# Mutating a minibinder against a GntR family regulator

The starting design is a helical, 92-residue minibinder with no confidently predicted position on its target, a DNA-binding GntR family transcriptional regulator from Actinomycetes.

Target, possibly one domain of the protein: MIEWRADLPRWQQVANIVRRRIESGEYPAGRMLTERALAEEFGVAYTTIRKATKWLREQGHIYTRPYLGSFVGPEPTDDDESSPANGSGEA

Starting design: SSAAAADDDDEDVDPEAVRKMELTPAEQREMRRDFNASMKEIPKPVPIVARVQGMSEEEAYKEIWSSMLENFEQVKRAQIRRPLRAEAAAAQ

The two are predicted to dock like this:
């Protein structure tokens, strides 16, 4: 199912796969990414998932809420919530 | 802070060791009390998750709740068992 490359850390490989899913639209904006589901799918430790999601967050692909976990970005802005004059049709 | 180089390959025993250390009844009561207090303060994106993931709002709430509880318990176990995790990482 997942074929690991020996020349890359597993957390980086997980991050690459998730990034491709986000970029393709398989993971749409607002999708919740749970550590449990990712760890089960990839067969890796939770610390591996945290490293991958940390990198994805740093790249702007996901955002994190305390205790809630990670969500596919971009993070909603206050302007989007309080700016009806521009139509606020963020796609 | 970089003494735990075991995180580079991500196959370390840390997560399994943490999961194997069950919380005592007293620790569970404290964890659940703290969790319930935190849940009241955290807005939950139930309608968004339900829409994006194609599930009912009831199912979305359960998913968010389960994820939150699991994350919170993992943090609590790590806080209580920190010396054991550090010893396990150093032994590896």
């Amino acid at each position: 199912m997942i074929e690991w490359r020996a020349d890359l850390p597993r957390w980086q490989q997980v991050a690459n796969i998730v990034r491709r899913r986000i970029e393709s639209g398989e993971y749409p904006a607002g999708r919740m990414l749970t550590e449990r589901a990712l760890a089960e799918e990839f067969g890796v430790a939770y610390t591996t998932i945290r490293k991958a999601t940390k990198w994805l967050r740093e790249q702007g692909h996901i955002y994190t809420r305390p205790y809630l976990g990670s969500f596919v970005g971009p993070e909603p802005t206050d302007d989007d919530e309080s700016s009806p004059a521009n139509g606020s049709g963020e796609a | 802070s970089s003494a735990a180089a075991a995180d580079d390959d991500d196959e370390d025993v840390d997560p399994e060791a943490v999961r194997k250390m069950e919380l005592t009844p007293a620790e569970q009561r404290e964890m659940r009390r703290d969790f319930n207090a935190s849940m009241k303060e955290i807005p939950k994106p139930v309608p968004i998750v339900a829409r994006v993931q194609g599930m009912s709002e009831e199912e979305a709430y359960k998913e968010i709740w389960s994820s939150m509880l699991e994350n919170f318990e993992q943090v609590k176990r790590a806080q209580i068992r920190r010396p054991l995790r550090a010893e396990a990482a150093a032994a590896q």

Nothing here is tested at the bench: every structure and every change in binding is computed. Each variant is built on and compared with the template, the best design so far. All mutations are in the binder.

## p.Val52Trp and p.Glu70Gln

Is this variant worth pursuing for binding? No, it is predicted to bind worse. It adds a bulky ring to helix 3 and removes a charge from helix 4. Neither design docks convincingly, so contacts cannot implicate either mutation, and both are dropped.

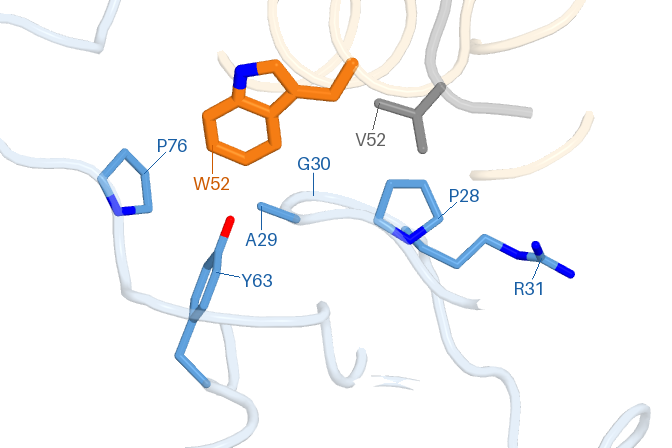
Position 52 with p.Val52Trp near target Pro28, Ala29, Gly30 and Arg31, with the old side chain gray, the new one orange and target residues blue. Here and below, any dashes link polar atoms that lie close in one sampled model; only those that persist from model to model count as bonds in the text.

## p.Asp7Glu

Would p.Asp7Glu change how the binder holds the target? No, predicted binding is essentially the same. This helix 1 side chain lengthens but keeps its charge, and placement remains uncertain. Asp7 stays.

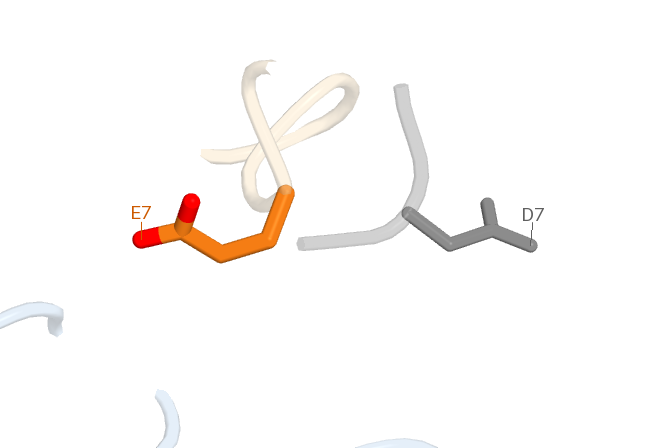
The p.Asp7Glu site, old binder overlaid on the new pose, with no target residue close enough to draw.

## p.Asp9Leu and p.Gln53Ser

Does this variant gain or lose affinity? It loses predicted affinity. A loop acid becomes hydrophobic and a polar side chain in helix 3 shortens. With no reliable interface to explain the loss, the cause stays open, and neither mutation is kept.

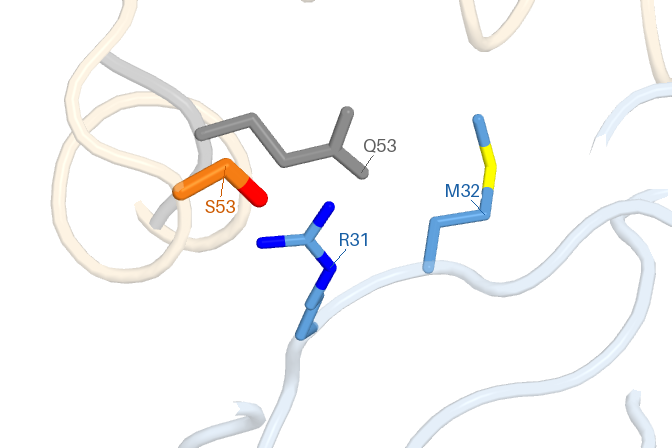
The p.Gln53Ser site with target Arg31 and Met32.

## p.Val52Met

Would the p.Val52Met variant bind less well than the template? Yes, it is expected to. Both larger replacements at this helix 3 position appear in poorer variants, hinting at limited room, though no dependable pose supports that idea. Val52 stays.

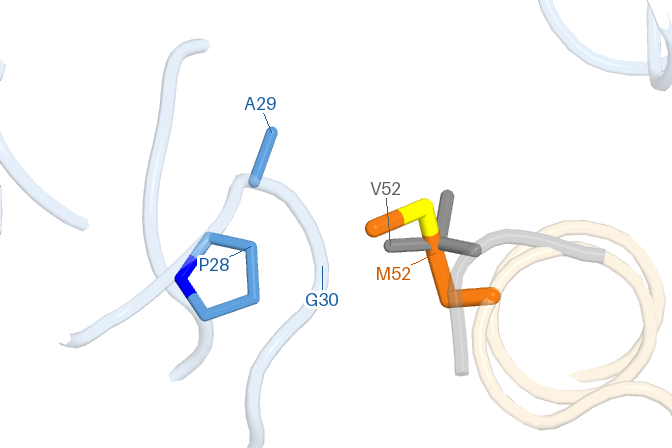
The p.Val52Met site, old binder overlaid on the new pose, with target Pro28, Ala29 and Gly30.

## p.Asp7His

If the template acquires p.Asp7His, which way does binding move? Probably nowhere; the prediction stays flat. Replacing the acid with an imidazole ring leaves docking unresolved, and the template is unchanged.

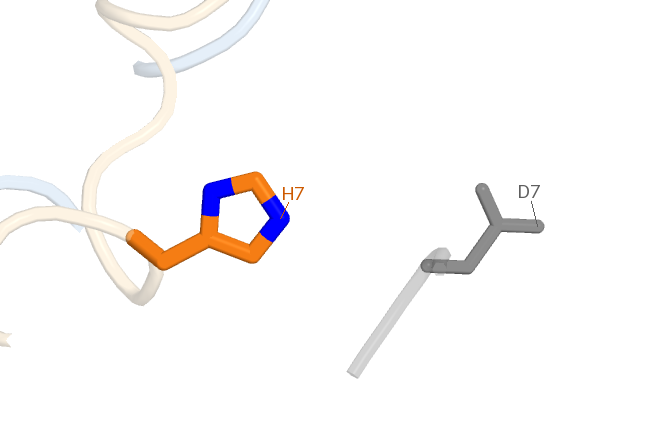
The p.Asp7His site, old binder overlaid on the new pose, with no target residue within drawing range.

## p.Asp9Glu

Is p.Asp9Glu worth pursuing? Not for binding, which is predicted to stay about level. A longer acid in this loop brings no clear binding mode, so Asp9 remains.

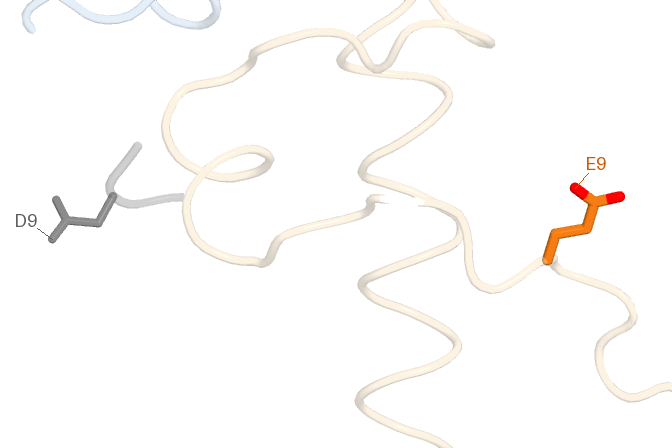
The p.Asp9Glu site, old binder overlaid on the new pose, with no target residue near enough to show.

## p.Pro15Ser

Would p.Pro15Ser make the binder hold the target any differently? No, hardly at all in the prediction. Serine frees the backbone from proline's ring in helix 2, but makes no lasting contact with the target. Pro15 is retained.

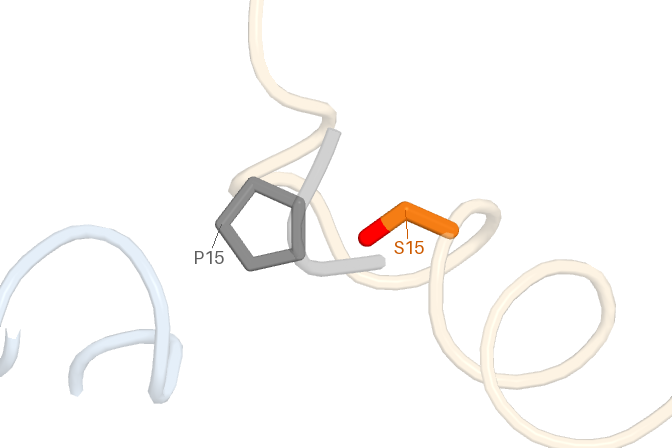
The p.Pro15Ser site, old binder overlaid on the new pose, with no target residue close enough to appear.

## p.Ser67Asn

Does the p.Ser67Asn variant gain or lose affinity? It gains predicted affinity. Where the serine design has no settled placement, Asn67 in helix 4 rests against target Thr34 and hydrogen-bonds to the backbone of target Leu68. The amide probably reaches a partner that serine's short hydroxyl side chain cannot, anchoring the helix. This variant becomes the template.

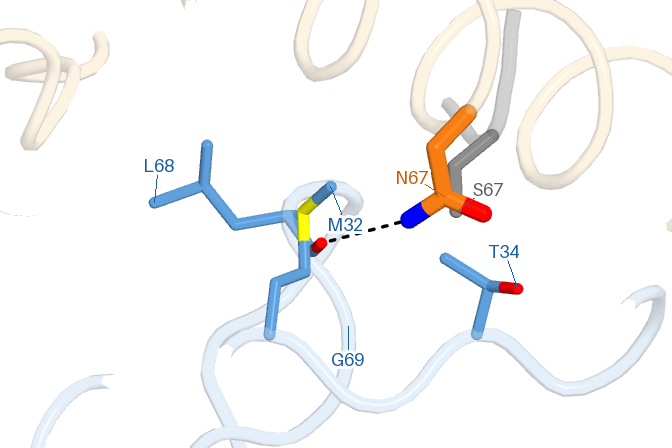
The p.Ser67Asn site with target Met32, Thr34, Leu68 and Gly69.

## p.Glu70His

Would the p.Glu70His variant bind less well than the template? No, it is predicted to bind better. Glu70, in helix 4, forms a salt bridge with target Arg36 and a hydrogen bond to target Tyr46. His70 instead hydrogen-bonds to target Glu35 and lies against Glu35, Arg36 and Tyr46, as the binder repositions. A polar ring may suit this patch of mixed charge better than an acid placed near Glu35. His70 joins the template.

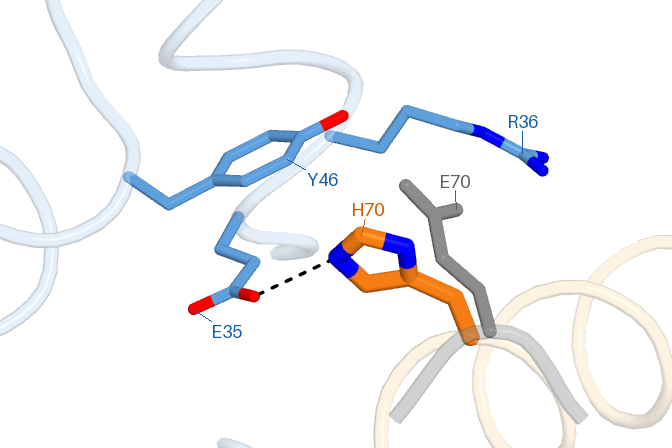
The p.Glu70His site with target Glu35, Arg36 and Tyr46.

## p.Met68Arg

If the template acquires p.Met68Arg, which way does binding move? Sharply downward, the prediction says. Met68, in helix 4, nestles against target Tyr67 and Leu68; with arginine, the binder no longer docks reliably. Burying a charge against these largely nonpolar loop residues is probably costly. Met68 stays.

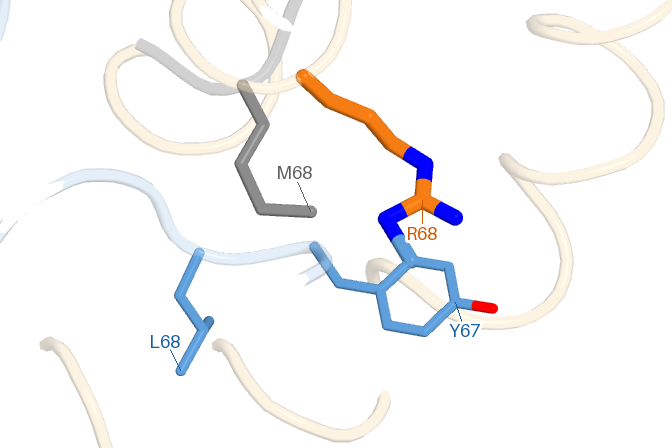
The p.Met68Arg site with target Tyr67 and Leu68.

## p.Gln53Arg and p.Phe72Trp

Is this variant worth pursuing for binding? No, it is predicted to bind far worse. In the template, Gln53 of helix 3 lies along target Arg31 and hydrogen-bonds to the backbone of target Met32, while Phe72 of helix 4 has no persistent target contact. The variant has no well-defined pose. Arginine might be repelled by Arg31, or tryptophan might disturb the binder's packing; the pair cannot be separated, and both are discarded.

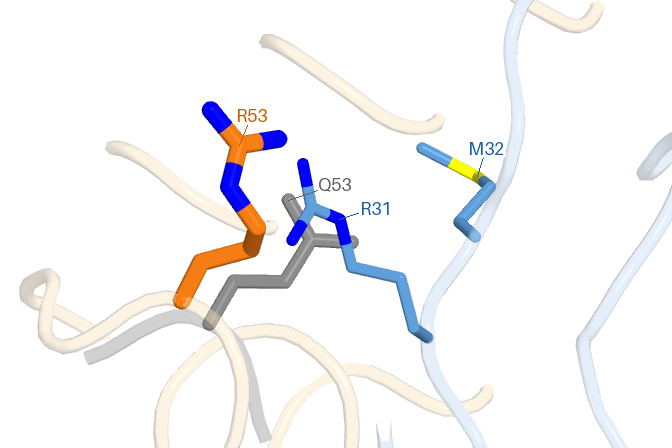
The p.Gln53Arg site with target Arg31 and Met32.

## p.Met39Asp and p.His70Met

Would these mutations change how the binder holds the target? Yes, the modelled hold is much weaker, and the placement becomes uncertain. Aspartate puts a charge where Met39 of helix 3 meets target Tyr67. Methionine at position 70 cannot reproduce histidine's hydrogen bond to target Glu35. Either could be responsible, and neither is kept.

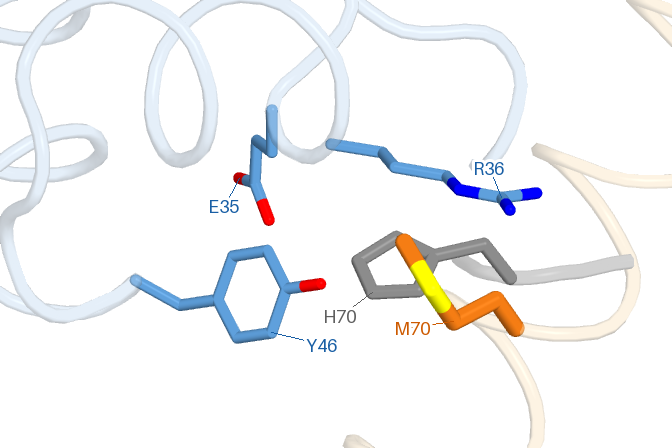
The p.His70Met site with target Glu35, Arg36 and Tyr46.

## p.Ala5Trp and p.Trp65Phe

Does this variant gain or lose affinity? It gains a great deal of predicted affinity. Neither position 5 in helix 1 nor position 65 in helix 4 steadily touches the target, before or after, yet the binder shifts. Its Asp34 now hydrogen-bonds to and leans on target Tyr67, and its Glu41 meets target Leu68. Binder Met39 and Ile42 leave Tyr67, and binder Val52 leaves target Gly30.

The effect looks indirect, perhaps through repacking within the binder, and neither mutation can be credited alone. Both enter the template.

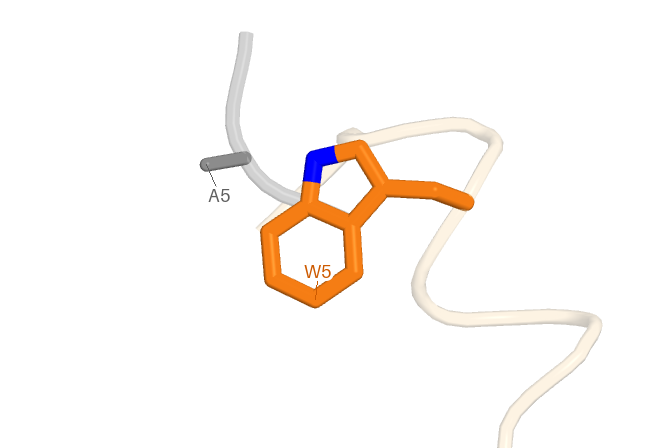
The p.Ala5Trp site, old binder overlaid on the new pose, with no target residue close enough to draw.

## p.Glu63His

Would the p.Glu63His variant bind less well than the template? No, about as well, by prediction. Glu63 in helix 4 only grazes target Met32. Histidine sits against it, and a shift in pose brings binder Asn67 onto Met32 too. More contact need not mean better predicted binding, and Glu63 stays.

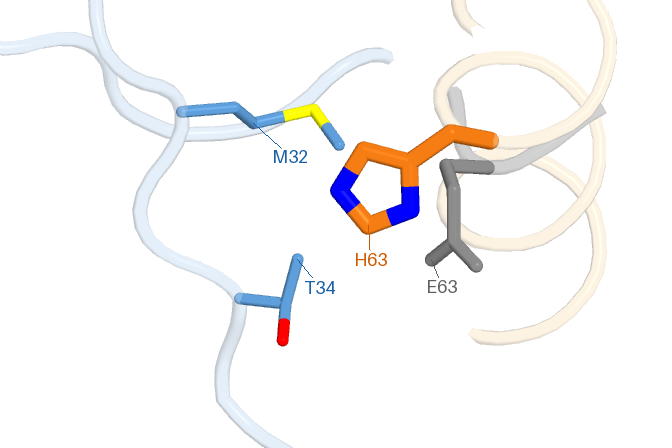
The p.Glu63His site with target Met32 and Thr34.

## p.Val49Ile

If the template acquires p.Val49Ile, which way does binding move? Most likely steeply downward, according to the model. Val49 in helix 3 rests on target Phe71, and isoleucine also reaches target Met32. But the binder moves: its Pro45 loses target Phe71, its Ile48 loses target Gly30, and its Ile64 loses target Leu68. The extra carbon seems to wedge open a snug interface, so Val49 remains.

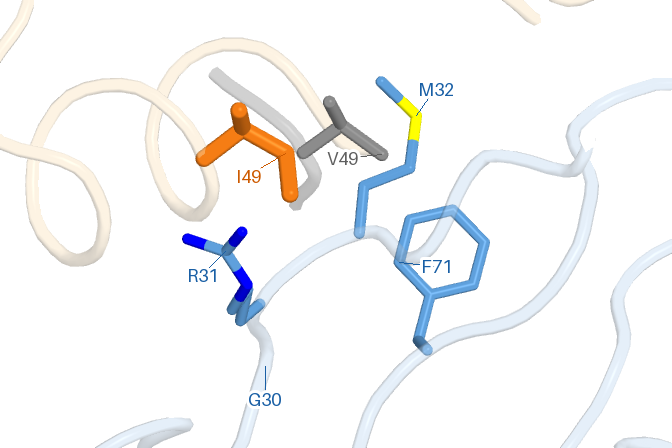
The p.Val49Ile site with target Gly30, Arg31, Met32 and Phe71.

## p.Gln74Asp

Is p.Gln74Asp worth pursuing for binding? No, predicted binding is far worse. Gln74 in helix 4 hydrogen-bonds to target Arg50, and aspartate turns this into a salt bridge. However, the pose changes and binder His70 no longer nestles against target Glu35 and Arg36. The shorter side chain may pull the helix out of place to reach its partner. Gln74 stays.

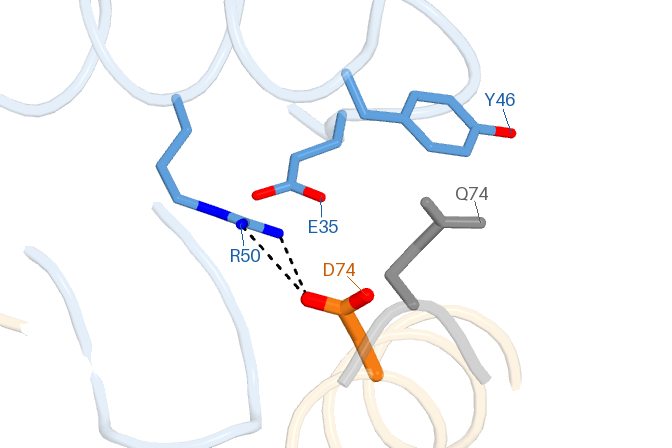
The p.Gln74Asp site with target Glu35, Tyr46 and Arg50.

## The resulting design

The best design carries p.Ala5Trp, p.Trp65Phe, p.Ser67Asn and p.Glu70His. It is predicted to bind far better than the start, through a confidently modelled interface.

Final sequence: SSAAWADDDDEDVDPEAVRKMELTPAEQREMRRDFNASMKEIPKPVPIVARVQGMSEEEAYKEIFSNMLHNFEQVKRAQIRRPLRAEAAAAQ

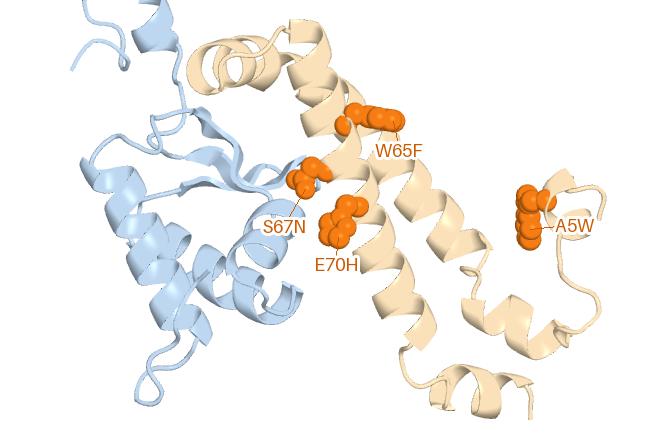
The whole final complex, with the target pale blue, the binder pale orange and side chains that differ from the start as orange spheres.

## What this target wants from a binder

The predictions favor close nonpolar packing from helices 3 and 4. Binder Ile42, Pro45, Val49, Ile64 and Met68 together cover target Met32, Tyr67, Leu68 and Phe71. Binder Phe72 and Val75 also meet Tyr67, while binder Ile48 and Val52 sit along the target's Pro28 to Arg31 stretch. Position 49 favors compact valine, and position 68 an uncharged, hydrophobic side chain.

Around this patch, the predictions favor polar groups with the appropriate reach: asparagine at 67 for the target's Leu68 backbone, histidine at 70 for its Glu35, Arg36 and Tyr46, and glutamine at 74 for its Arg50. Binder Asp34, Gln53, Ser66 and Asn71 supply further hydrogen bonds, though none is mutated alone. Trp5 and Phe65 are favored as a pair despite making no steady target contact.

The predictions argue against extra bulk at 49 and probably 52, a positive charge at 68, and a short acid at 74. Here a new contact or salt bridge can be a poor trade when neighboring residues lose their grip.